Mutating a minibinder against hemerythrin from Arcobacteraceae

The binder covered a mostly helical surface of hemerythrin from Arcobacteraceae, where phenylalanine, proline, methionine and valine side chains lay among polar and charged ones. It met this surface mainly through its third and fourth helices. All structures and binding effects described here were computed, not measured.

Target sequence: MLINKELLPLVDMDFMNETHFEDVDLINELHQSIVTYEKDSSNENFEILKLQYKNWQNHTINHFKTEEDEMQKKGFFAYPFHKGEHDSNLYEIDTVWKNFEAKKDINELKNYIEKDLVDWLTNHILSMDTVTARFFKTGMSPCGMH

Starting binder, 85 residues: MSEKKYTKEELETMAKEFLSRAKQKSERLAEIMKGFIEIIETDDPKKKKELKKKAKNDVITLFLNITDEKLGKEFSNFAANVLFN

Predicted structure:
């Protein structure tokens, strides 16, 4: 199990924490598919890995869209920056898959998931997701008098 | 990402405007803006990446302390264009 949900940082909004737990479940399943493909590079295992990667990618797109819609609805002043982090991550997710499809370098894909993605997720939750969740909970801008 | 990409000159113009407004708010905000100008003017990809990592941390602090919502929203758009393009 790559990521232990019990150690995942929490933010002030339950719907965000629930989505983060769903992300972790999908990442752990994807990681298992990577380990399986590493041991046996059959066409069947490639198609399972592809399905798991695309499922995680699509869930991430929907996760980010839900947060972005709520940010716009509530007028979150830092929406462009938070969306920027989301868009940058989605671009990398897509680029990593395309590179893997072309090169079939499982070690590069494994390293991305085990290190780069885990670091990105942890930092994103502790930074912009924390700021955003506090805004959602309080409704306060920095200028707020609450 | 913005659908419109800004040129280096456009980003430099925006950065000068934000630096002027930031100086009216605090020396700390002005120092953060100087960091963004350095990113725009740095061509070495490795150094630019290091500067962007520091700037992302500074942005969190800035968002917690900004008192002008219009400035905050405009800065957020500017920062996104510098750091993610």
């Amino acid at each position: 199990m790559l990521i232990n949900k019990e150690l995942l940082p929490l933010v002030d909004m339950d719907f965000m924490n629930e989505t983060h737990f769903e992300d972790v479940d999908l990442i752990n399943e994807l990681h298992q598919s990577i380990v399986t493909y590493e041991k046996d590079s059959s066409n069947e295992n490639f198609e399972i890995l592809k399905l798991q990667y695309k499922n995680w990618q699509n869930h991430t797109i929907n996760h980010f869209k839900t947060e972005e819609d709520e940010m716009q609805k509530k007028g979150f002043f830092a929406y462009p920056f938070h969306k920027g982090e989301h868009d940058s991550n989605l671009y990398e997710i897509d680029t990593v898959w395309k590179n893997f499809e072309a090169k079939k370098d499982i070690n590069e894909l494994k390293n991305y998931i085990e290190k780069d993605l885990v670091d990105w997720l942890t930092n994103h939750i502790l930074s912009m997701d924390t700021v955003t969740a506090r805004f959602f909970k309080t409704g306060m801008s920095p200028c707020g008098m609450h | 990402m913005s659908e419109k990409k800004y040129t280096k000159e456009e980003l430099e113009t925006m950065a000068k405007e934000f630096l002027s407004r930031a100086k009216q708010k605090s020396e700390r905000l002005a120092e953060i803006m100087k960091g963004f100008i350095e990113i725009i003017e740095t061509d070495d990809p490795k150094k630019k990446k290091e500067l962007k990592k520091k700037a992302k941390n500074d942005v969190i602090t800035l968002f917690l302390n900004i008192t002008d919502e219009k400035l905050g929203k405009e800065f957020s758009n500017f920062a996104a264009n510098v750091l993610f393009n």

Trial 1. Put simply, S2I was predicted to leave the binder sticking about as tightly as before. Neither serine nor isoleucine at this loop position made steady contact with the target, so the starting design remained the running best.

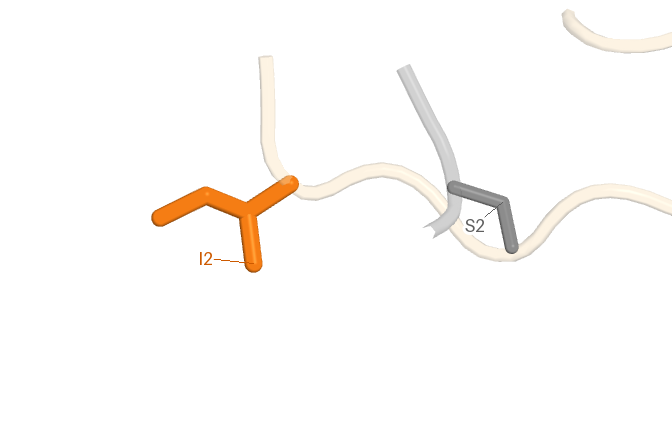
S2I, with the old binder laid onto the new pose: the old side chain is gray, the new one orange, and target residues, blue in close-ups, are too distant to appear. Each close-up shows one of several predicted models, with close polar atoms joined by dashes; a bond that most other predictions lack is treated as absent in the text.

Trial 2. The K73E variant showed better predicted binding and became the running best. In helix 4, lysine had only grazed target F77, whereas glutamate packed against it. The shorter side chain may have fitted the ring better, although the reversed charge could also have mattered.

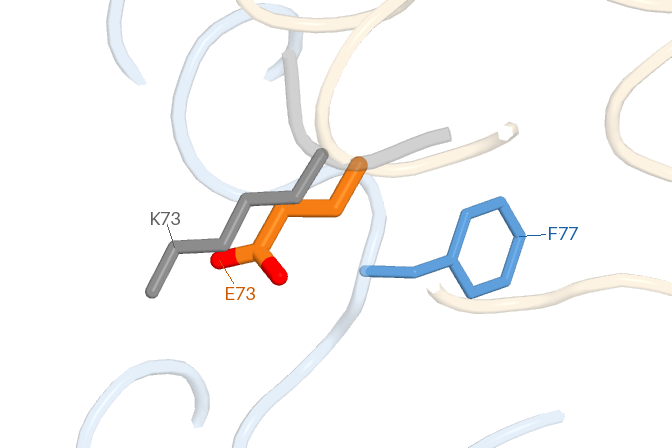
K73E beside target F77.

Trial 3. In the computational screen, I60G+L64E was predicted to weaken binding, and the pair was dropped. In helix 3, glycine gave up the isoleucine's packing against target S127 and M128. Glutamate kept the leucine's contact with target V131 and added a salt bridge to target R134, but brought a charge against a nonpolar side chain.

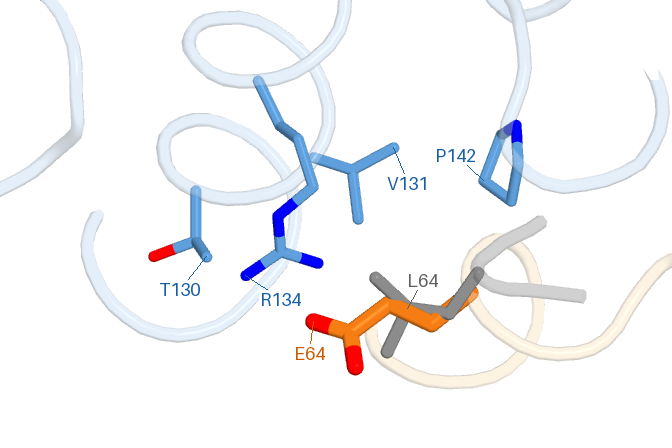
L64E among target T130, V131, R134 and P142.

Trial 4. For modelled binding to the target, S76G+F84P was strongly unfavorable and was discarded. Binder S76 had hydrogen-bonded to the backbone of target A78 and F81, while binder F84 had covered target F81, G84 and E85. With both hydroxyl and ring gone, the binder could not be placed reliably, and this trial could not divide the blame.

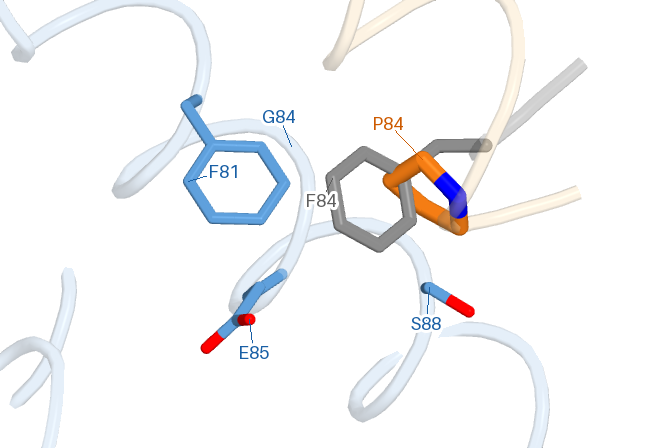
F84P with target F81, G84, E85 and S88.

Trial 5. I60G alone was expected to leave the binder's grip about the same, and it was not kept. Packing against target S127 and M128 faded, but binder L64 gained contact with target T130, perhaps in compensation. By comparison, L64E appeared to be the costly addition in trial 3, despite its salt bridge.

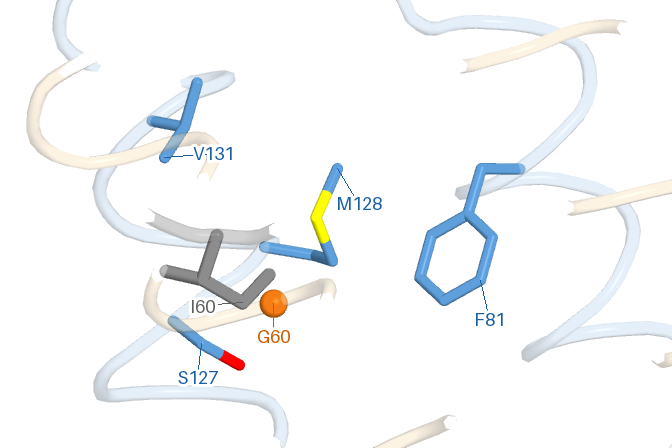
I60G with target F81, S127, M128 and V131.

Trial 6. The N57I variant bound better in the prediction, so the mutation joined K73E in the running best. Neither side chain at this helix 3 position touched the target steadily. Elsewhere, binder E69 gained a hydrogen bond to the backbone of target S141, suggesting an indirect effect on how the binder sat.

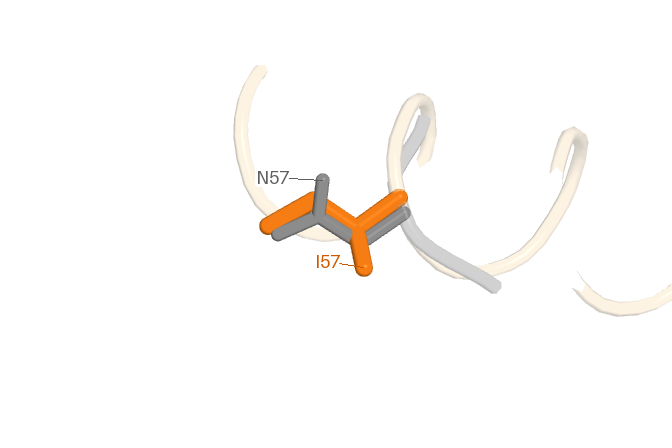
N57I, with no target residue near enough to draw.

Trial 7. The screen predicted that I66L would weaken binding, and isoleucine stayed. Both isomers rested against target F77 from a binder loop. Their different branching may have affected the fit, but the contacts did not explain the loss.

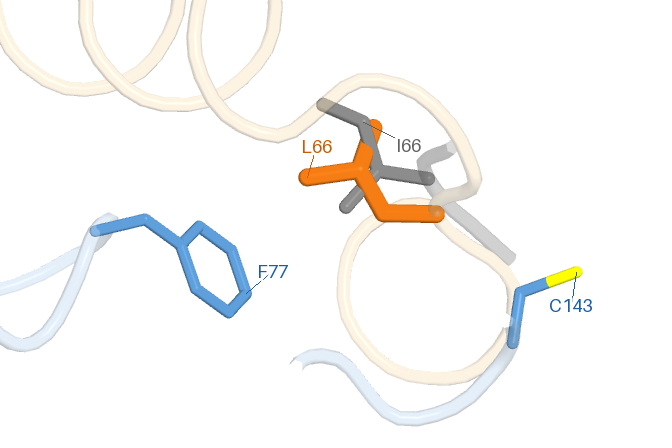
I66L with target F77 and C143.

Trial 8. S2I+A80R was computed to be favorable, and both mutations entered the running best. Binder position 2 still had no steady contact. In helix 4, arginine lay against target P80 as alanine had, while binder E69 gained packing against target F77. Since S2I had been neutral earlier, the longer arginine was the likelier contributor, although it was never tried alone.

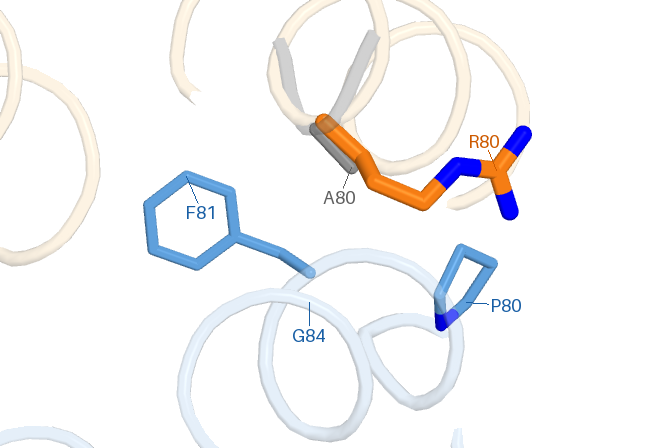
A80R with target P80, F81 and G84.

Trial 9. V59I was predicted to make the binder stick far less tightly and was rejected. This helix 3 position still touched target F81, but binder L64 traded target V131 for P142, and binder E69 and E73 both lost target F77. Despite some new contacts, one extra carbon seemed to have pushed a snug interface out of alignment.

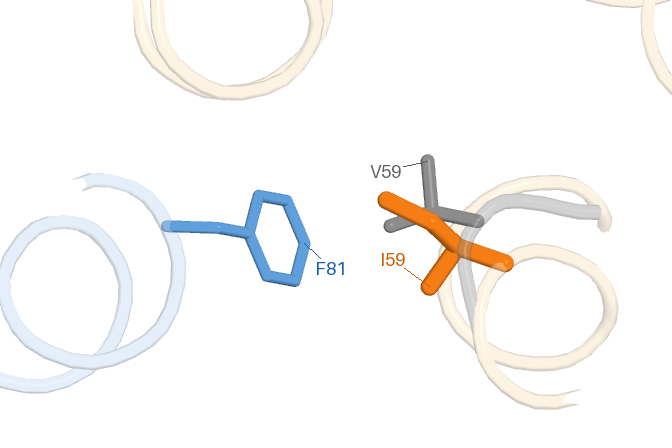
V59I beside target F81.

Trial 10. The E3N+E27D variant showed much poorer computed binding and was set aside. Neither position, in the binder's first loop and helix 2 respectively, had steady target contact before or after. Binder E69 lost its packing against target F77, but the contacts offered little reason for so large a drop.

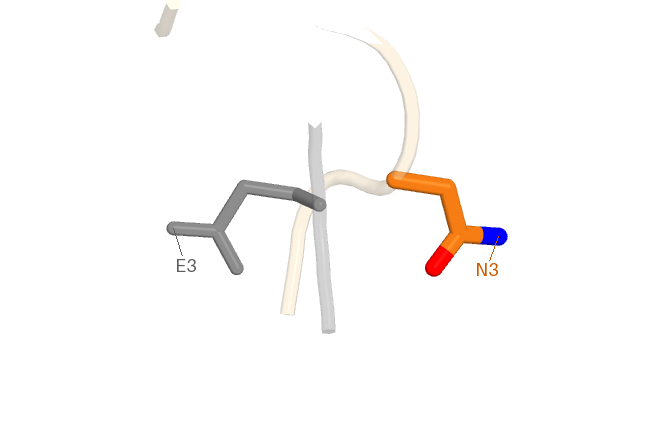
E3N, with no target residue near enough to draw.

Trial 11. In the screen, S76V was predicted to weaken binding greatly, so serine stayed. From helix 4, it had nestled against target A78 and P80 and hydrogen-bonded to the backbone of target F81. Valine is bulkier and lacks a hydroxyl, which plausibly explained why no dependable bound arrangement emerged.

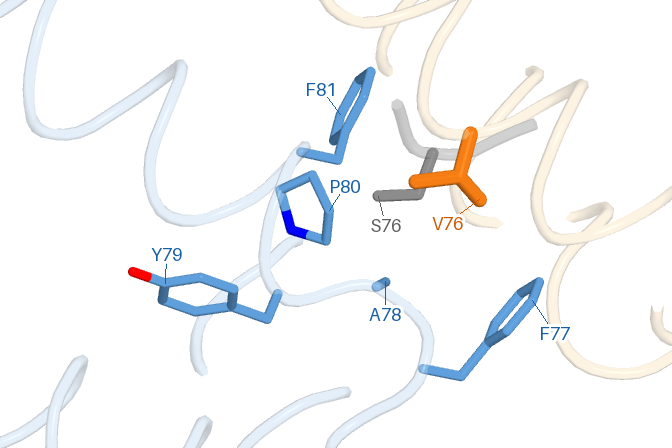
S76V with target F77, A78, Y79, P80 and F81.

Trial 12. I60G, tried on the updated running best, was unfavorable for predicted binding and was not adopted. Glycine again only brushed target S127 and M128, where isoleucine had packed, and binder L64 again reached target T130. These similar contacts did not explain the difference from trial 5, a reminder that a mutation's effect can depend on the rest of the sequence.

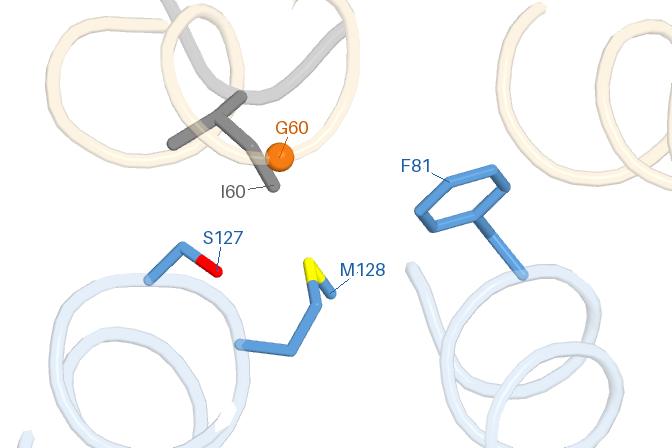
I60G with target F81, S127 and M128.

Trial 13. Put simply, E69Q loosened the binder's modelled hold, and glutamate was retained. In helix 4, it had packed against target F77 and S141 and hydrogen-bonded to the latter's backbone. Glutamine kept only a glancing contact with target F77. As the two are similar in size, the carboxylate was probably the better hydrogen-bond partner here.

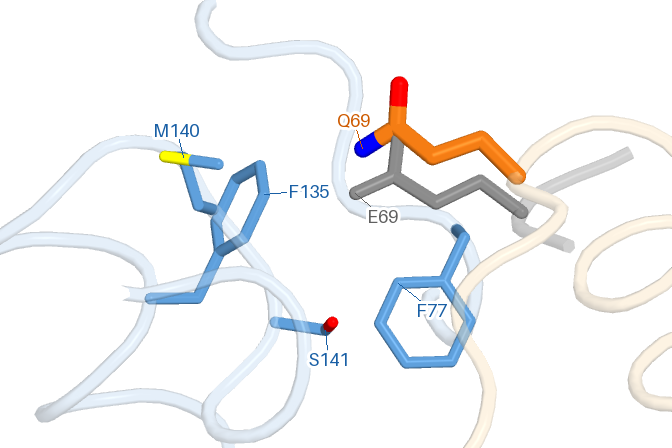
E69Q with target F77, F135, M140 and S141.

Trial 14. The V59I+I60G variant showed far poorer predicted binding and was dropped. Binder I59 touched target F81 as valine had, while G60 surrendered close packing against target S127 and M128. Removing the neighboring side chain thus failed to rescue the larger residue at position 59.

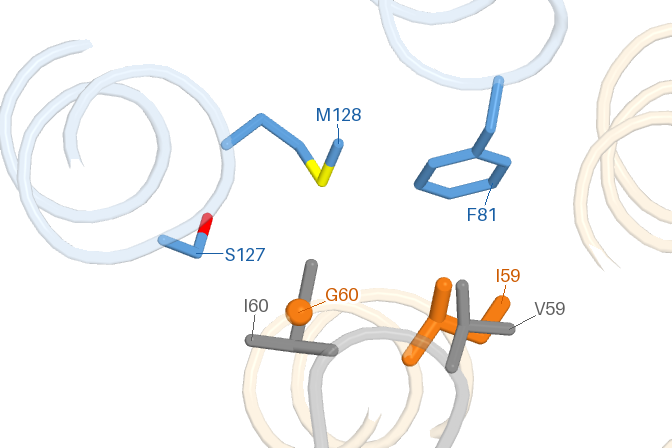
V59I+I60G with target F81, S127 and M128.

Trial 15. Computation predicted weaker binding for L83I, so leucine remained in helix 4. Both side chains lay against target F81, but binder E69 lost its packing against target F77. Isoleucine branches closer to the backbone, which may have altered how the helix was seated.

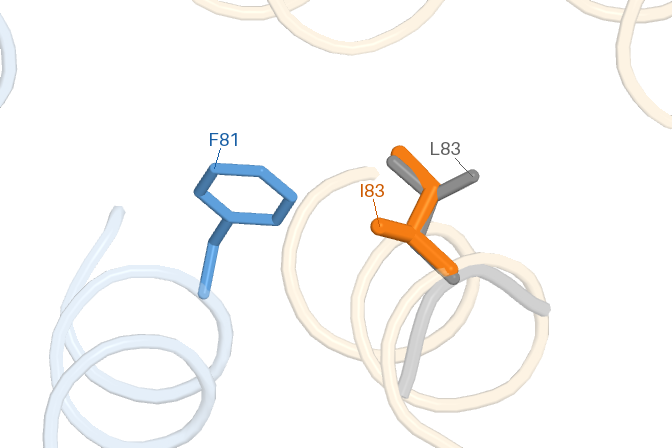
L83I beside target F81.

Trial 16. F84Q was strongly unfavorable in the modelled complex and was rejected. From the binder's final loop, glutamine still reached target F81, G84 and E85, but no longer S88. It gained a hydrogen bond to the backbone of target F81 as binder S76 lost its own, and binder R80 formed a salt bridge with target D87. New polar contacts apparently could not replace the broad aromatic ring.

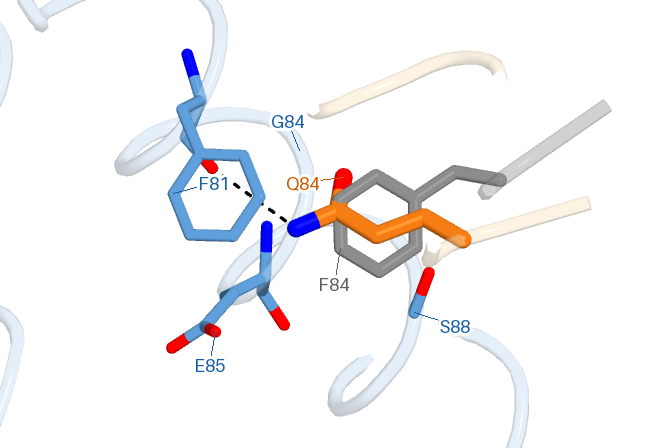
F84Q with target F81, G84, E85 and S88.

Trial 17. F63K was expected to make the binder stick much less tightly, and it was discarded. From helix 3, phenylalanine had contacted target F77, A78, F81 and M128. The lysine variant had no trustworthy placement, probably because this nonpolar pocket could not accommodate a charge in place of a ring.

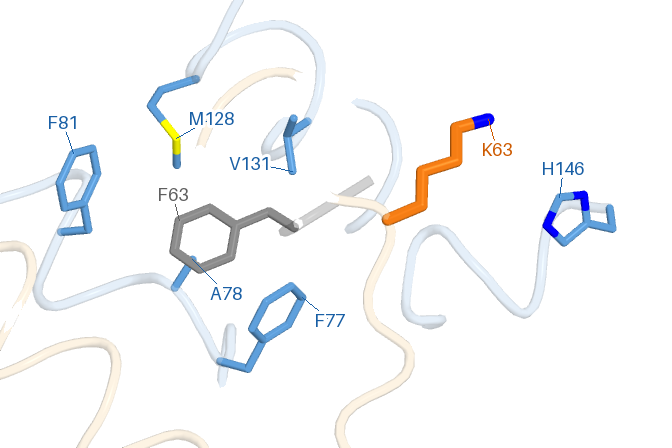
F63K laid onto the earlier design's pose, with target residues including F77, A78, F81 and M128.

Trial 18. The A79V variant showed far poorer computed binding, leaving the running best unchanged. Alanine in helix 4 had pressed its methyl group against target F81. With valine, no convincing complex was found, suggesting that there was no room for a branched side chain.

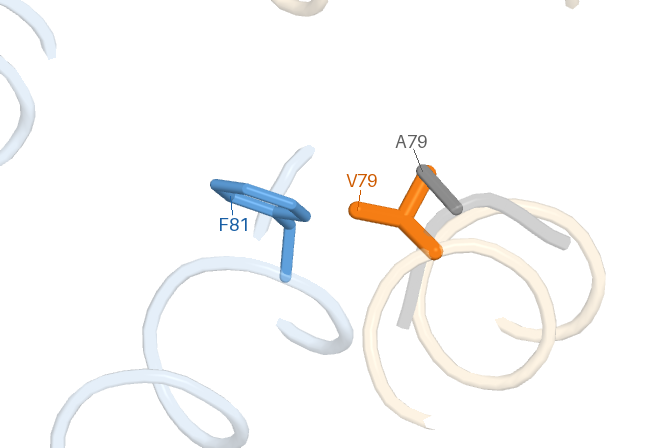
A79V laid onto the earlier design's pose, beside target F81.

The best design overall carried S2I+N57I+K73E+A80R. It was predicted to bind far better than the starting design, with a confidently modelled interface.

Final binder: MIEKKYTKEELETMAKEFLSRAKQKSERLAEIMKGFIEIIETDDPKKKKELKKKAKIDVITLFLNITDEKLGEEFSNFARNVLFN

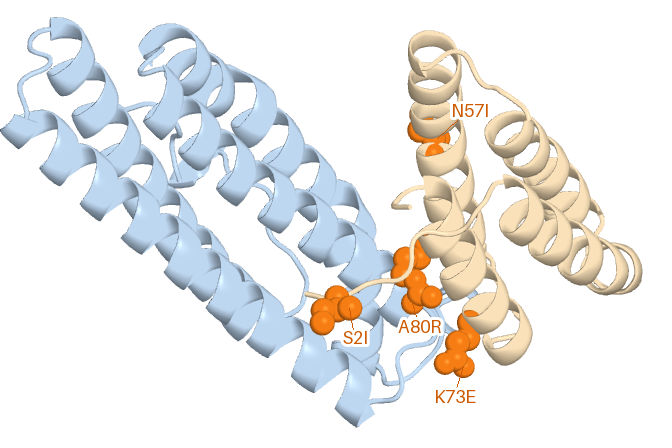
The whole final complex, with the target pale blue, the binder pale orange and the side chains that differ from the start as orange spheres.

The predictions favored a close nonpolar fit around target F81, supplied by binder V59, F63, A79, L83 and F84. In the binder, that meant aromatic rings at 63 and 84, valine at 59, a small alanine at 79 and leucine at 83. They also favored binder S76 and E69, which hydrogen-bonded to the target backbone. Around this core, the preferred binder had I66 and E73 against target F77 and I60 against target S127 and M128. Binder I57 seemed to help indirectly, and binder R80, against target P80, was a likely but unproven contributor.

The predictions argued against adding bulk at binder positions 59, 76 or 79, swapping leucine and isoleucine at 66 or 83, and trading nonpolar side chains for polar ones at 63, 64 or 84, even when a salt bridge appeared. Positions without steady target contact also called for care, since mutations there moved predicted binding in both directions.